# Side-chain swaps in a nanobody against a Leptospira OmpA family protein

Target, an OmpA family protein from Leptospira (possibly a single domain): MLASLEGKRFQIEGHTDDTPTGIKGYTNWELASSRALNVLHTMIKAGMPEERISAASMGASRPALPNTSPENRSANRRIEIVIVPDLTNLPGMEELKKYSN

Starting nanobody, numbered sequentially along its chain: QVQLQESGGGLVQAGGSLRLSCAASGRTFSINAMGWFRQAPGKEREFVAAVNLDGNIRYYADSVKGRFTISRDNAKNTVFLQMNSLKPEDTAVYYCAGSKSDYFPFDEKKYDYWGKGTQVTVSS

All structures are predicted, and every effect comes from comparing computed interfaces rather than from measurement.

## 1. Mutant at binder positions 56, 57 and 107

Upon swapping Asn56 to Gly, Ile57 to Ser and Asp107 to Asn, the complex is predicted to form far less readily than with the starting design, which serves as the reference. The mutant has no reliable placement. In the reference's CDR2 loop, Asn56 forms a backbone hydrogen bond with target Ile79, and Ile57 rests against target Ile79 and Ile81, while Asp107 in CDR3 touches target Ser4. A more flexible, less hydrophobic CDR2 may fit this target strand poorly.

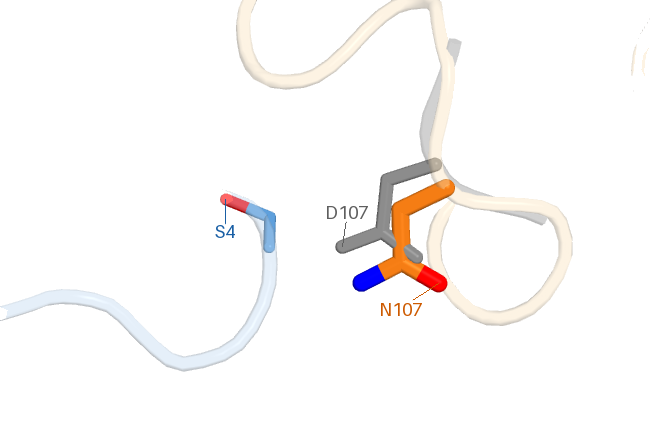
Asp107 to Asn near target Ser4, overlaid on the reference pose, with the old side chain gray, the new one orange and target residues blue. The close-ups each come from a single predicted structure, whose polar contacts are dashed; some don't hold up in repeat predictions, and the text doesn't count them.

## 2. Mutant at binder positions 58, 59 and 104

The expectation is that swapping Arg58 to Trp, Tyr59 to Arg and Phe104 to Tyr greatly weakens binding. No dependable pose emerges. In the reference, Arg58 pairs its backbone with target Ile79 and Ile81 and hydrogen-bonds to the backbone of target Ala75. Tyr59 covers target Ile81 and Ile83, and Phe104 meets target Leu2 and Leu5. A charged side chain over the isoleucines is one possible cause.

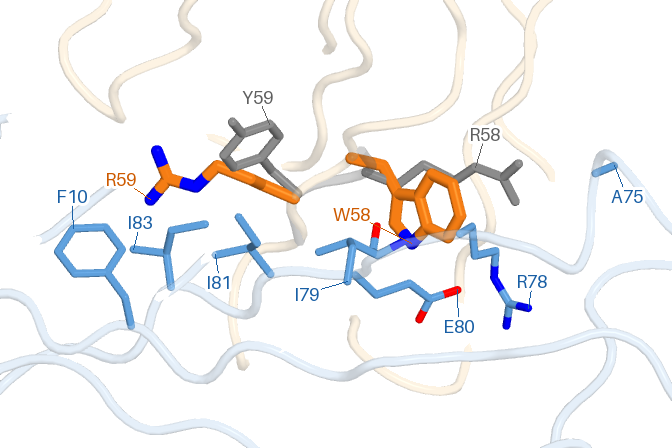
Arg58 to Trp and Tyr59 to Arg, overlaid on the reference pose near target Ala75, Arg78, Ile81 and Ile83.

## 3. Mutant at binder positions 58 and 104

With Arg58 to Glu and Phe104 to Asn, the mutant ranks far below the reference in predicted binding, and its position is unresolved. Arg58 lies against the like-charged target Arg78, so Glu might seem a better partner. However, Glu could also be repelled by target Glu80, and Asn104 gives up the ring that contacts the target leucines.

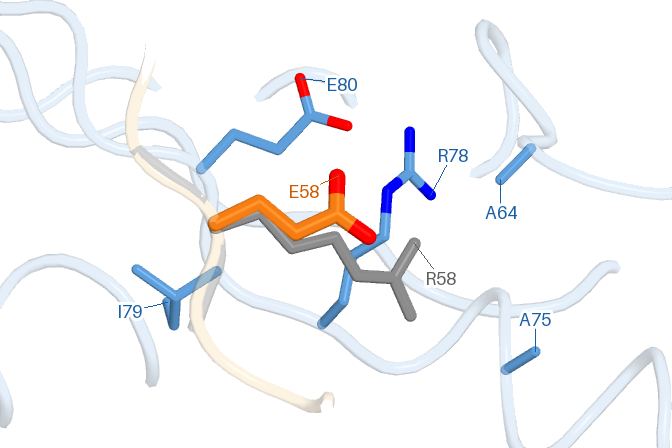
Arg58 to Glu, overlaid on the reference pose near target Ala75, Arg78 and Glu80.

## 4. Mutant at binder positions 57 and 59

After Ile57 to Phe and Tyr59 to Ala, the modelled interface is plausibly less stable. Phe57 keeps target Ile79 and reaches Val39 in a target helix, but loses target Ile81. Ala59 only grazes target Ile81 and Ile83. Binder Phe47, Asp62 and Phe104 gain contacts with target Ile83, Val82 and Met43, respectively, while Asp107 leaves target Ser4. The gains apparently do not make up for thinner cover over the strand.

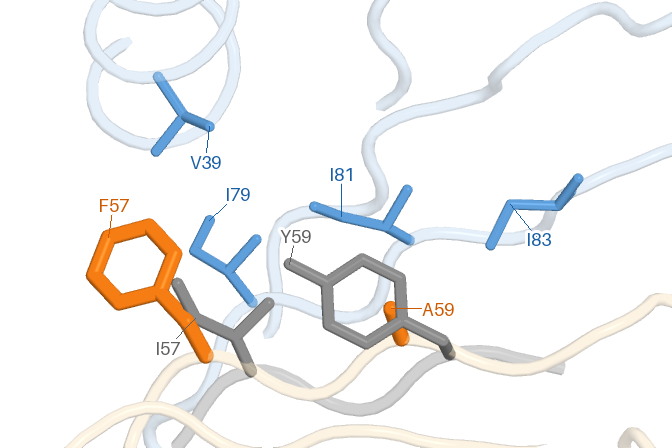
Ile57 to Phe and Tyr59 to Ala, with target Val39, Ile79, Ile81 and Ile83.

## 5. Mutant at binder positions 56, 57 and 59

The predicted effect of Asn56 to Gly, Ile57 to Phe and Tyr59 to Glu is to weaken binding sharply. The mutant cannot be placed with confidence. Phe57 is compatible with a defined pose in mutant 4, which directs suspicion toward the flexible Gly56 or toward Glu59, whose charge would face target Ile81 and Ile83.

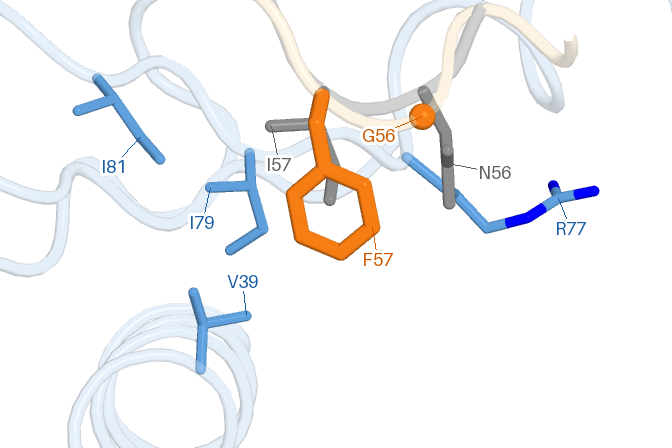
Ile57 to Phe and Asn56 to Gly, overlaid on the reference pose near target Val39, Arg77, Ile79 and Ile81.

## 6. Mutant at binder positions 56, 59 and 104

Upon swapping Asn56 to Glu, Tyr59 to Asn and Phe104 to Tyr, the complex is predicted to form much less readily, and no trustworthy arrangement is found. Asn59 offers a small polar group where a ring covers two target isoleucines, and Tyr104 adds a hydroxyl near the target leucines. Either could be costly, as could the new charge at 56.

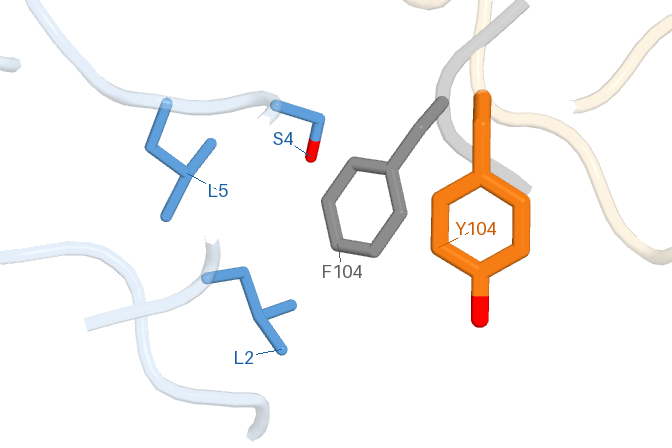
Phe104 to Tyr, overlaid on the reference pose near target Leu2, Ser4 and Leu5.

## 7. Mutant at binder positions 57, 58 and 106

Swapping Ile57 to Val, Arg58 to Tyr and Phe106 to Arg is expected to weaken binding severely. The pose becomes uncertain. In the reference, Phe106 nestles among target Leu5, Lys8, Phe10 and Ile83, a mostly hydrophobic patch whose lysine could repel Arg. The other swaps shorten the side chain facing target Ile79 and Ile81 and may remove the hydrogen bond to target Ala75.

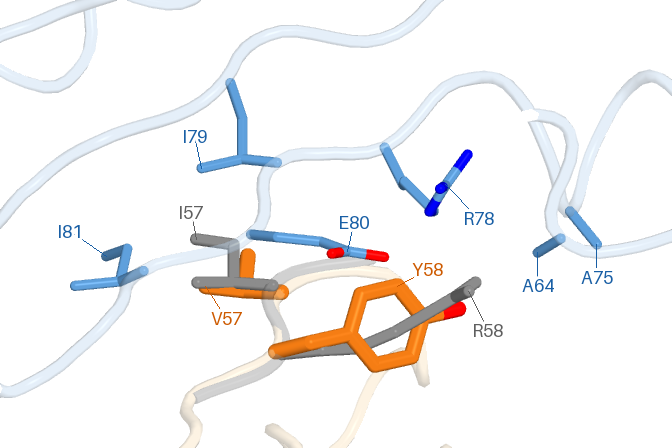
Arg58 to Tyr and Ile57 to Val, overlaid on the reference pose near target Ala75, Arg78, Ile79 and Ile81.

## 8. Mutant at binder positions 29, 107 and 111

With Phe29 to Asp, Asp107 to Tyr and Tyr111 to Phe, predicted binding ranks far above the reference. Position 29 in CDR1 and position 111 in CDR3 make no persistent target contact before or after. Tyr107 touches target Ser4, as Asp does, and Phe104 loses target Leu2. These contacts do not explain the gain, which may involve loop conformation. All three swaps carry forward in the new reference.

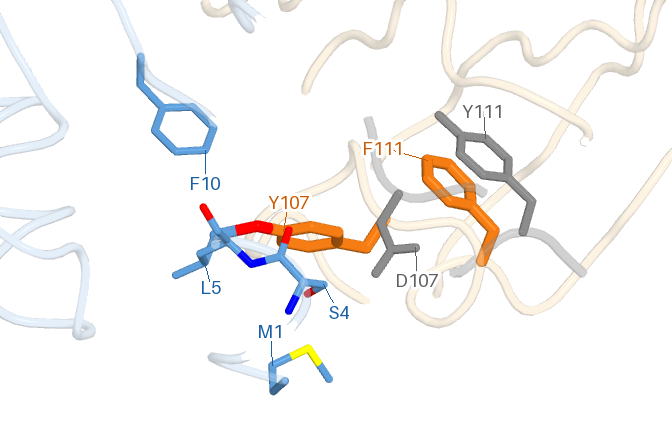
Asp107 to Tyr and Tyr111 to Phe, with target Met1, Ser4, Leu5 and Phe10.

## 9. Mutant at binder positions 57, 59 and 107

After Ile57 to Phe, Tyr59 to Arg and Tyr107 to Asp, the modelled interface is plausibly far less stable, with no settled pose. Phe57 and Asp107 occur together in mutant 4, which retains one. Arg59 is therefore the likeliest cause, as it would bring a charge to target Ile81 and Ile83, although it is not tested alone.

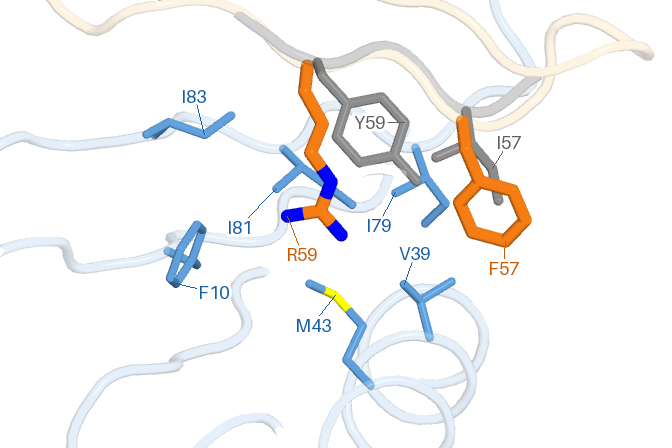
Ile57 to Phe and Tyr59 to Arg, overlaid on the reference pose near target Val39, Ile79, Ile81 and Ile83.

## 10. Mutant at binder positions 56 and 104

What Asn56 to Gly and Phe104 to Glu do to predicted binding is weaken it greatly. In the current reference, Phe104 lies against target Ala46 and Met48, at the end of a helix. Glu104 keeps no lasting target contact, consistent with a charge being unsuited to that nonpolar surface. Gly56 also loses the backbone hydrogen bond to target Ile79.

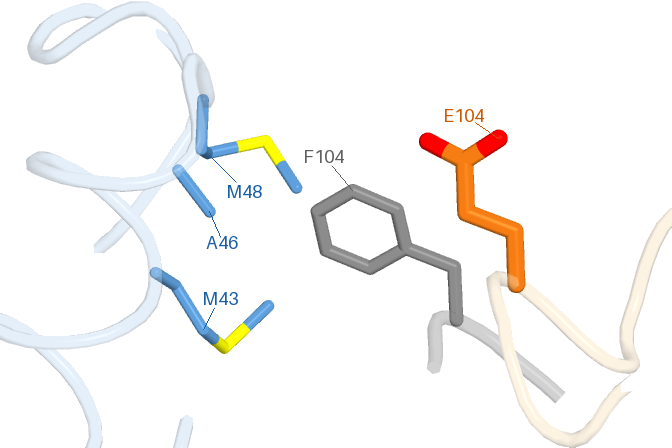
Phe104 to Glu, with target Met43, Ala46 and Met48.

## 11. Mutant at binder positions 106 and 107

Upon swapping Phe106 to Tyr and Tyr107 to Leu, the complex is predicted to form about as readily. Tyr106 preserves the contacts with target Phe10 and Ile83 and adds target Leu5, while Leu107 still touches target Ser4. This suggests that a retained ring suffices at 106 and that 107 is permissive. Neither swap is kept.

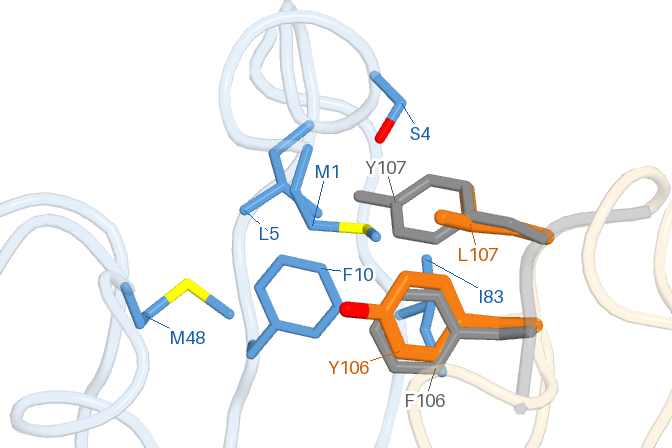
Phe106 to Tyr and Tyr107 to Leu, with target Ser4, Leu5, Phe10 and Ile83.

## 12. Mutant at binder positions 56, 57 and 104

The expectation is that Asn56 to Lys, Ile57 to His and Phe104 to Leu weaken binding markedly. The prediction yields no credible placement. Lys56 would sit near the positively charged target Arg77, His57 brings polarity to target Ile79, and Leu104 offers target Ala46 and Met48 less surface. Their separate contributions are unknown.

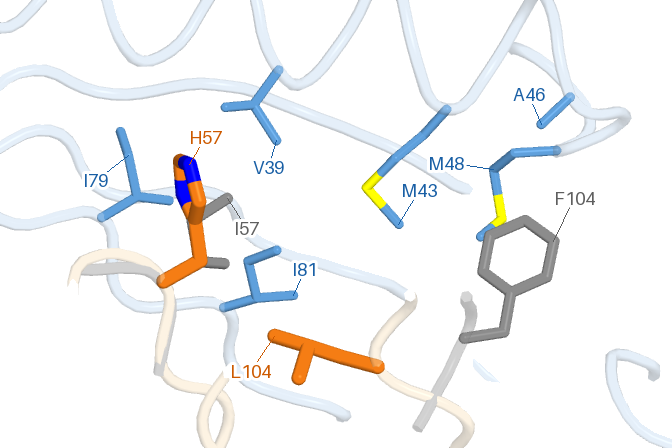
Ile57 to His and Phe104 to Leu, overlaid on the reference pose near target Ala46, Met48, Ile79 and Ile81.

## 13. Mutant at binder positions 58, 59 and 106

With Arg58 to Tyr, Tyr59 to Asp and Phe106 to Ser, the mutant ranks far below the reference in predicted binding and lacks a well-defined pose. Tyr59 and Phe106 both contact target Ile83, so two small polar replacements probably leave it poorly covered. The hydrogen bond from Arg58 to target Ala75 may be lost too.

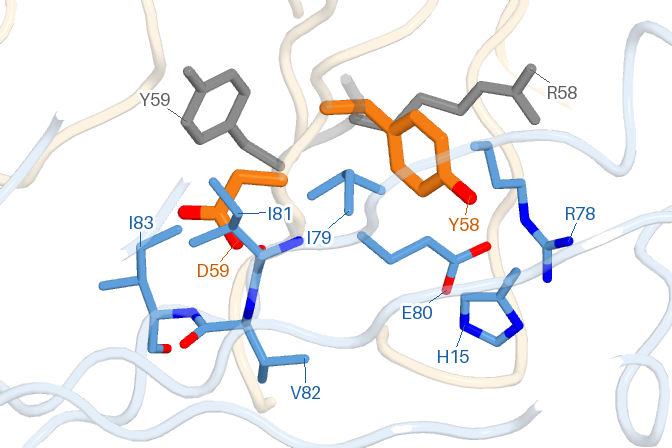
Arg58 to Tyr and Tyr59 to Asp, overlaid on the reference pose near target Arg78, Glu80, Ile81 and Ile83.

## 14. Mutant at binder positions 101 and 103

After Ser101 to Asn and Tyr103 to Leu, the modelled interface is plausibly more stable. Neither CDR3 position contacts the target consistently before or after, so direct contacts do not account for the improvement. The swaps may influence how the loop presents Phe104 and Phe106. Both carry forward, and this mutant becomes the reference.

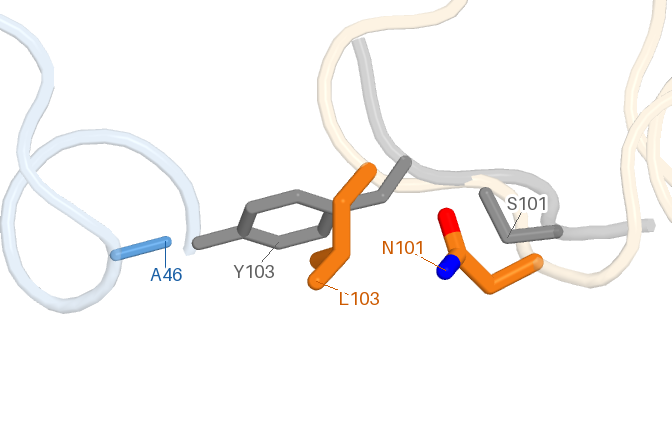
Tyr103 to Leu and Ser101 to Asn, with target Ala46.

## 15. Mutant at binder positions 58 and 106

The predicted effect of Arg58 to Asn and Phe106 to Leu is to weaken binding. Asn58 keeps the backbone pairing with target Ile79 and Ile81 but loses target Ala75 and Arg78. The pose shifts, and Leu106 moves from target Phe10 and Ile83 to target Ala46 and Met48, which Phe104 vacates. Asn56 gains contact with target Arg78 and hydrogen bonds to the backbone of target Ser74 and Arg77, apparently without offsetting the losses.

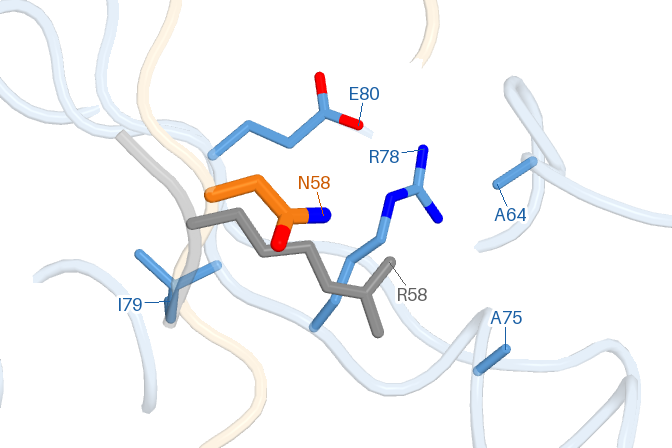
Arg58 to Asn, with target Ala75, Arg78, Ile79 and Glu80.

## 16. Mutant at binder positions 56 and 57

Upon swapping Asn56 to Ser and Ile57 to Val, the complex is predicted to form far less readily. Ser56 retains the backbone hydrogen bond to target Ile79. Val57 touches both target Ile79 and Ile81, whereas Ile57 in this reference touches only the former. The contacts leave the large drop unexplained, despite the conservative chemistry of both swaps.

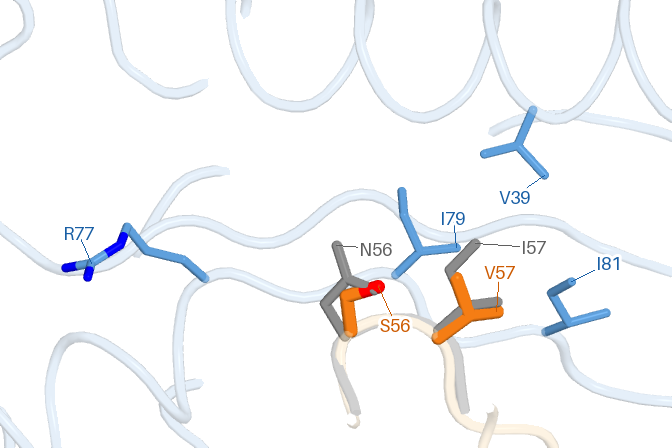
Ile57 to Val and Asn56 to Ser, with target Val39, Arg77, Ile79 and Ile81.

## 17. Mutant at binder positions 57, 58 and 106

Swapping Ile57 to Leu, Arg58 to Lys and Phe106 to Val is expected to weaken binding. Leu57 keeps target Ile79, and the smaller Val106 keeps target Phe10 and Ile83. Binder Leu103 and Tyr107 gain target Ala46 and Lys8, respectively. Lys58 preserves the backbone pairing but loses target Ala75 and Arg78, suggesting that positive charge alone cannot replace arginine's broad, hydrogen-bonding tip.

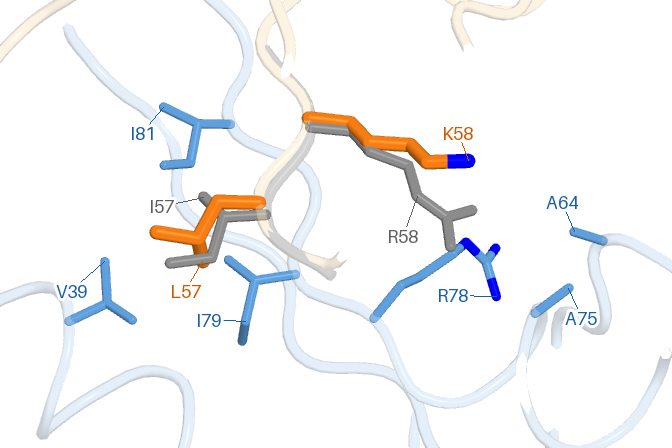
Arg58 to Lys and Ile57 to Leu, with target Val39, Ala75, Arg78 and Ile79.

## 18. Mutant at binder positions 58 and 106

With Arg58 to Pro and Phe106 to Lys, predicted binding ranks far below the reference, and no reliable pose remains. Proline lacks a backbone amide hydrogen, so it probably disrupts the pairing with target Ile79 and Ile81. Lys106 would also place a charge against target Phe10 and Ile83.

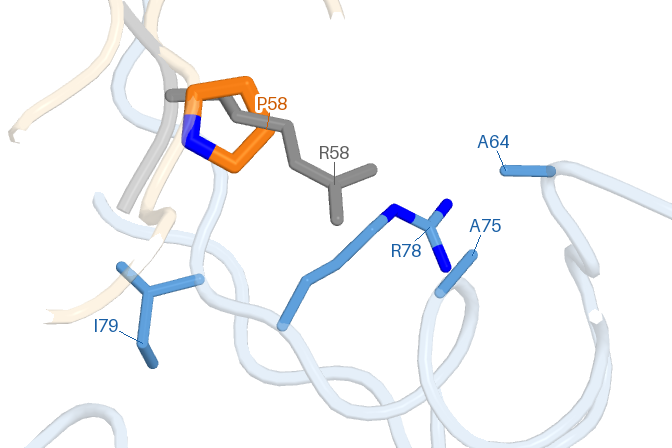
Arg58 to Pro, overlaid on the reference pose near target Ala75, Arg78 and Ile79.

## 19. Mutant at binder positions 107 and 111

After Tyr107 to Asp and Phe111 to Tyr, the modelled interface is plausibly as stable as before. Tyr107 only brushes target Ser4 and Phe10, whereas Asp107 touches and hydrogen-bonds to target Ser4. Position 111 still has no stable contact. Phe106 gains target Leu5, and Phe104 loses target Met43. Reverting these two swaps costs little, hinting that Asp29 drives the gain in mutant 8, though the background now differs. The reference is unchanged.

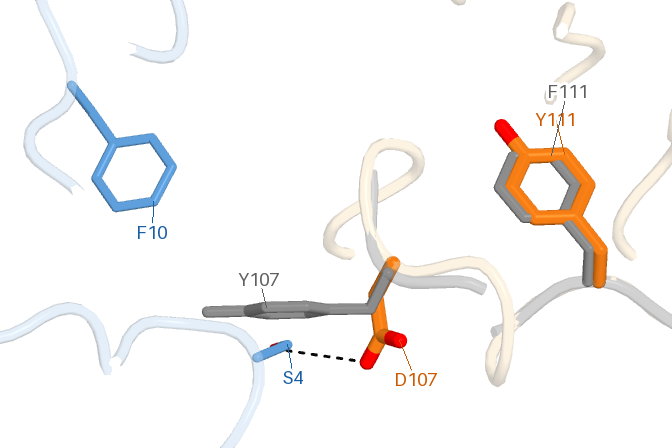
Tyr107 to Asp and Phe111 to Tyr, with target Ser4 and Phe10.

## Final design and target preferences

The best design overall is mutant 14: QVQLQESGGGLVQAGGSLRLSCAASGRTDSINAMGWFRQAPGKEREFVAAVNLDGNIRYYADSVKGRFTISRDNAKNTVFLQMNSLKPEDTAVYYCAGSKNDLFPFYEKKFDYWGKGTQVTVSS

It carries Phe29 to Asp, Ser101 to Asn, Tyr103 to Leu, Asp107 to Tyr and Tyr111 to Phe. Its interface is modelled with confidence, and its predicted binding is far better than the starting design's.

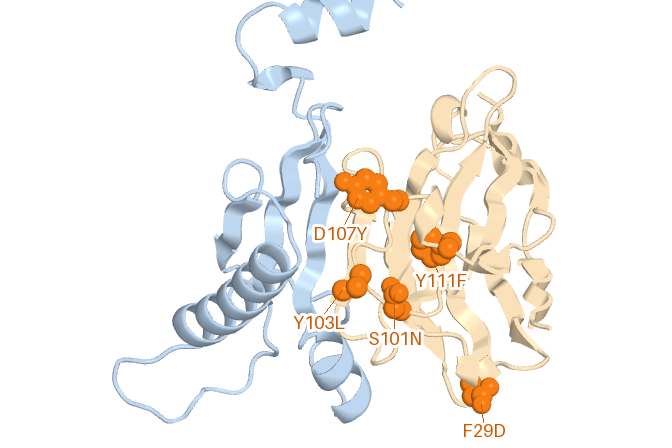
The whole final complex, with the target pale blue, the binder pale orange and side chains that differ from the start as orange spheres.

The predictions favor a binder that pairs its backbone with the target strand from Ile79 to Ile83, through Asn56, Arg58 and the framework residues Tyr60 and Asp62. They favor keeping Asn at 56, hydrophobic Ile57 against target Ile79, Arg58 reaching target Ala75, and aromatic Tyr59 over target Ile81 and Ile83. Framework Phe47 also contacts target Ile83, and Lys65 forms salt bridges with target Glu13 and Glu80, although neither these positions nor 60 and 62 are varied.

In CDR3, the predictions favor Phe104 against target Met43, Ala46 and Met48, and Phe or Tyr at 106 against target Phe10 and Ile83. Position 107 appears to accept Asp, Tyr or Leu. The improvements come from mutants that leave the central contact residues intact and alter peripheral ones.

Because the swaps come in groups, individual preferences remain inferences. The predictions disfavor even conservative changes across binder positions 56 to 59, Pro at 58, and charged or small polar side chains at 59, 104 and 106.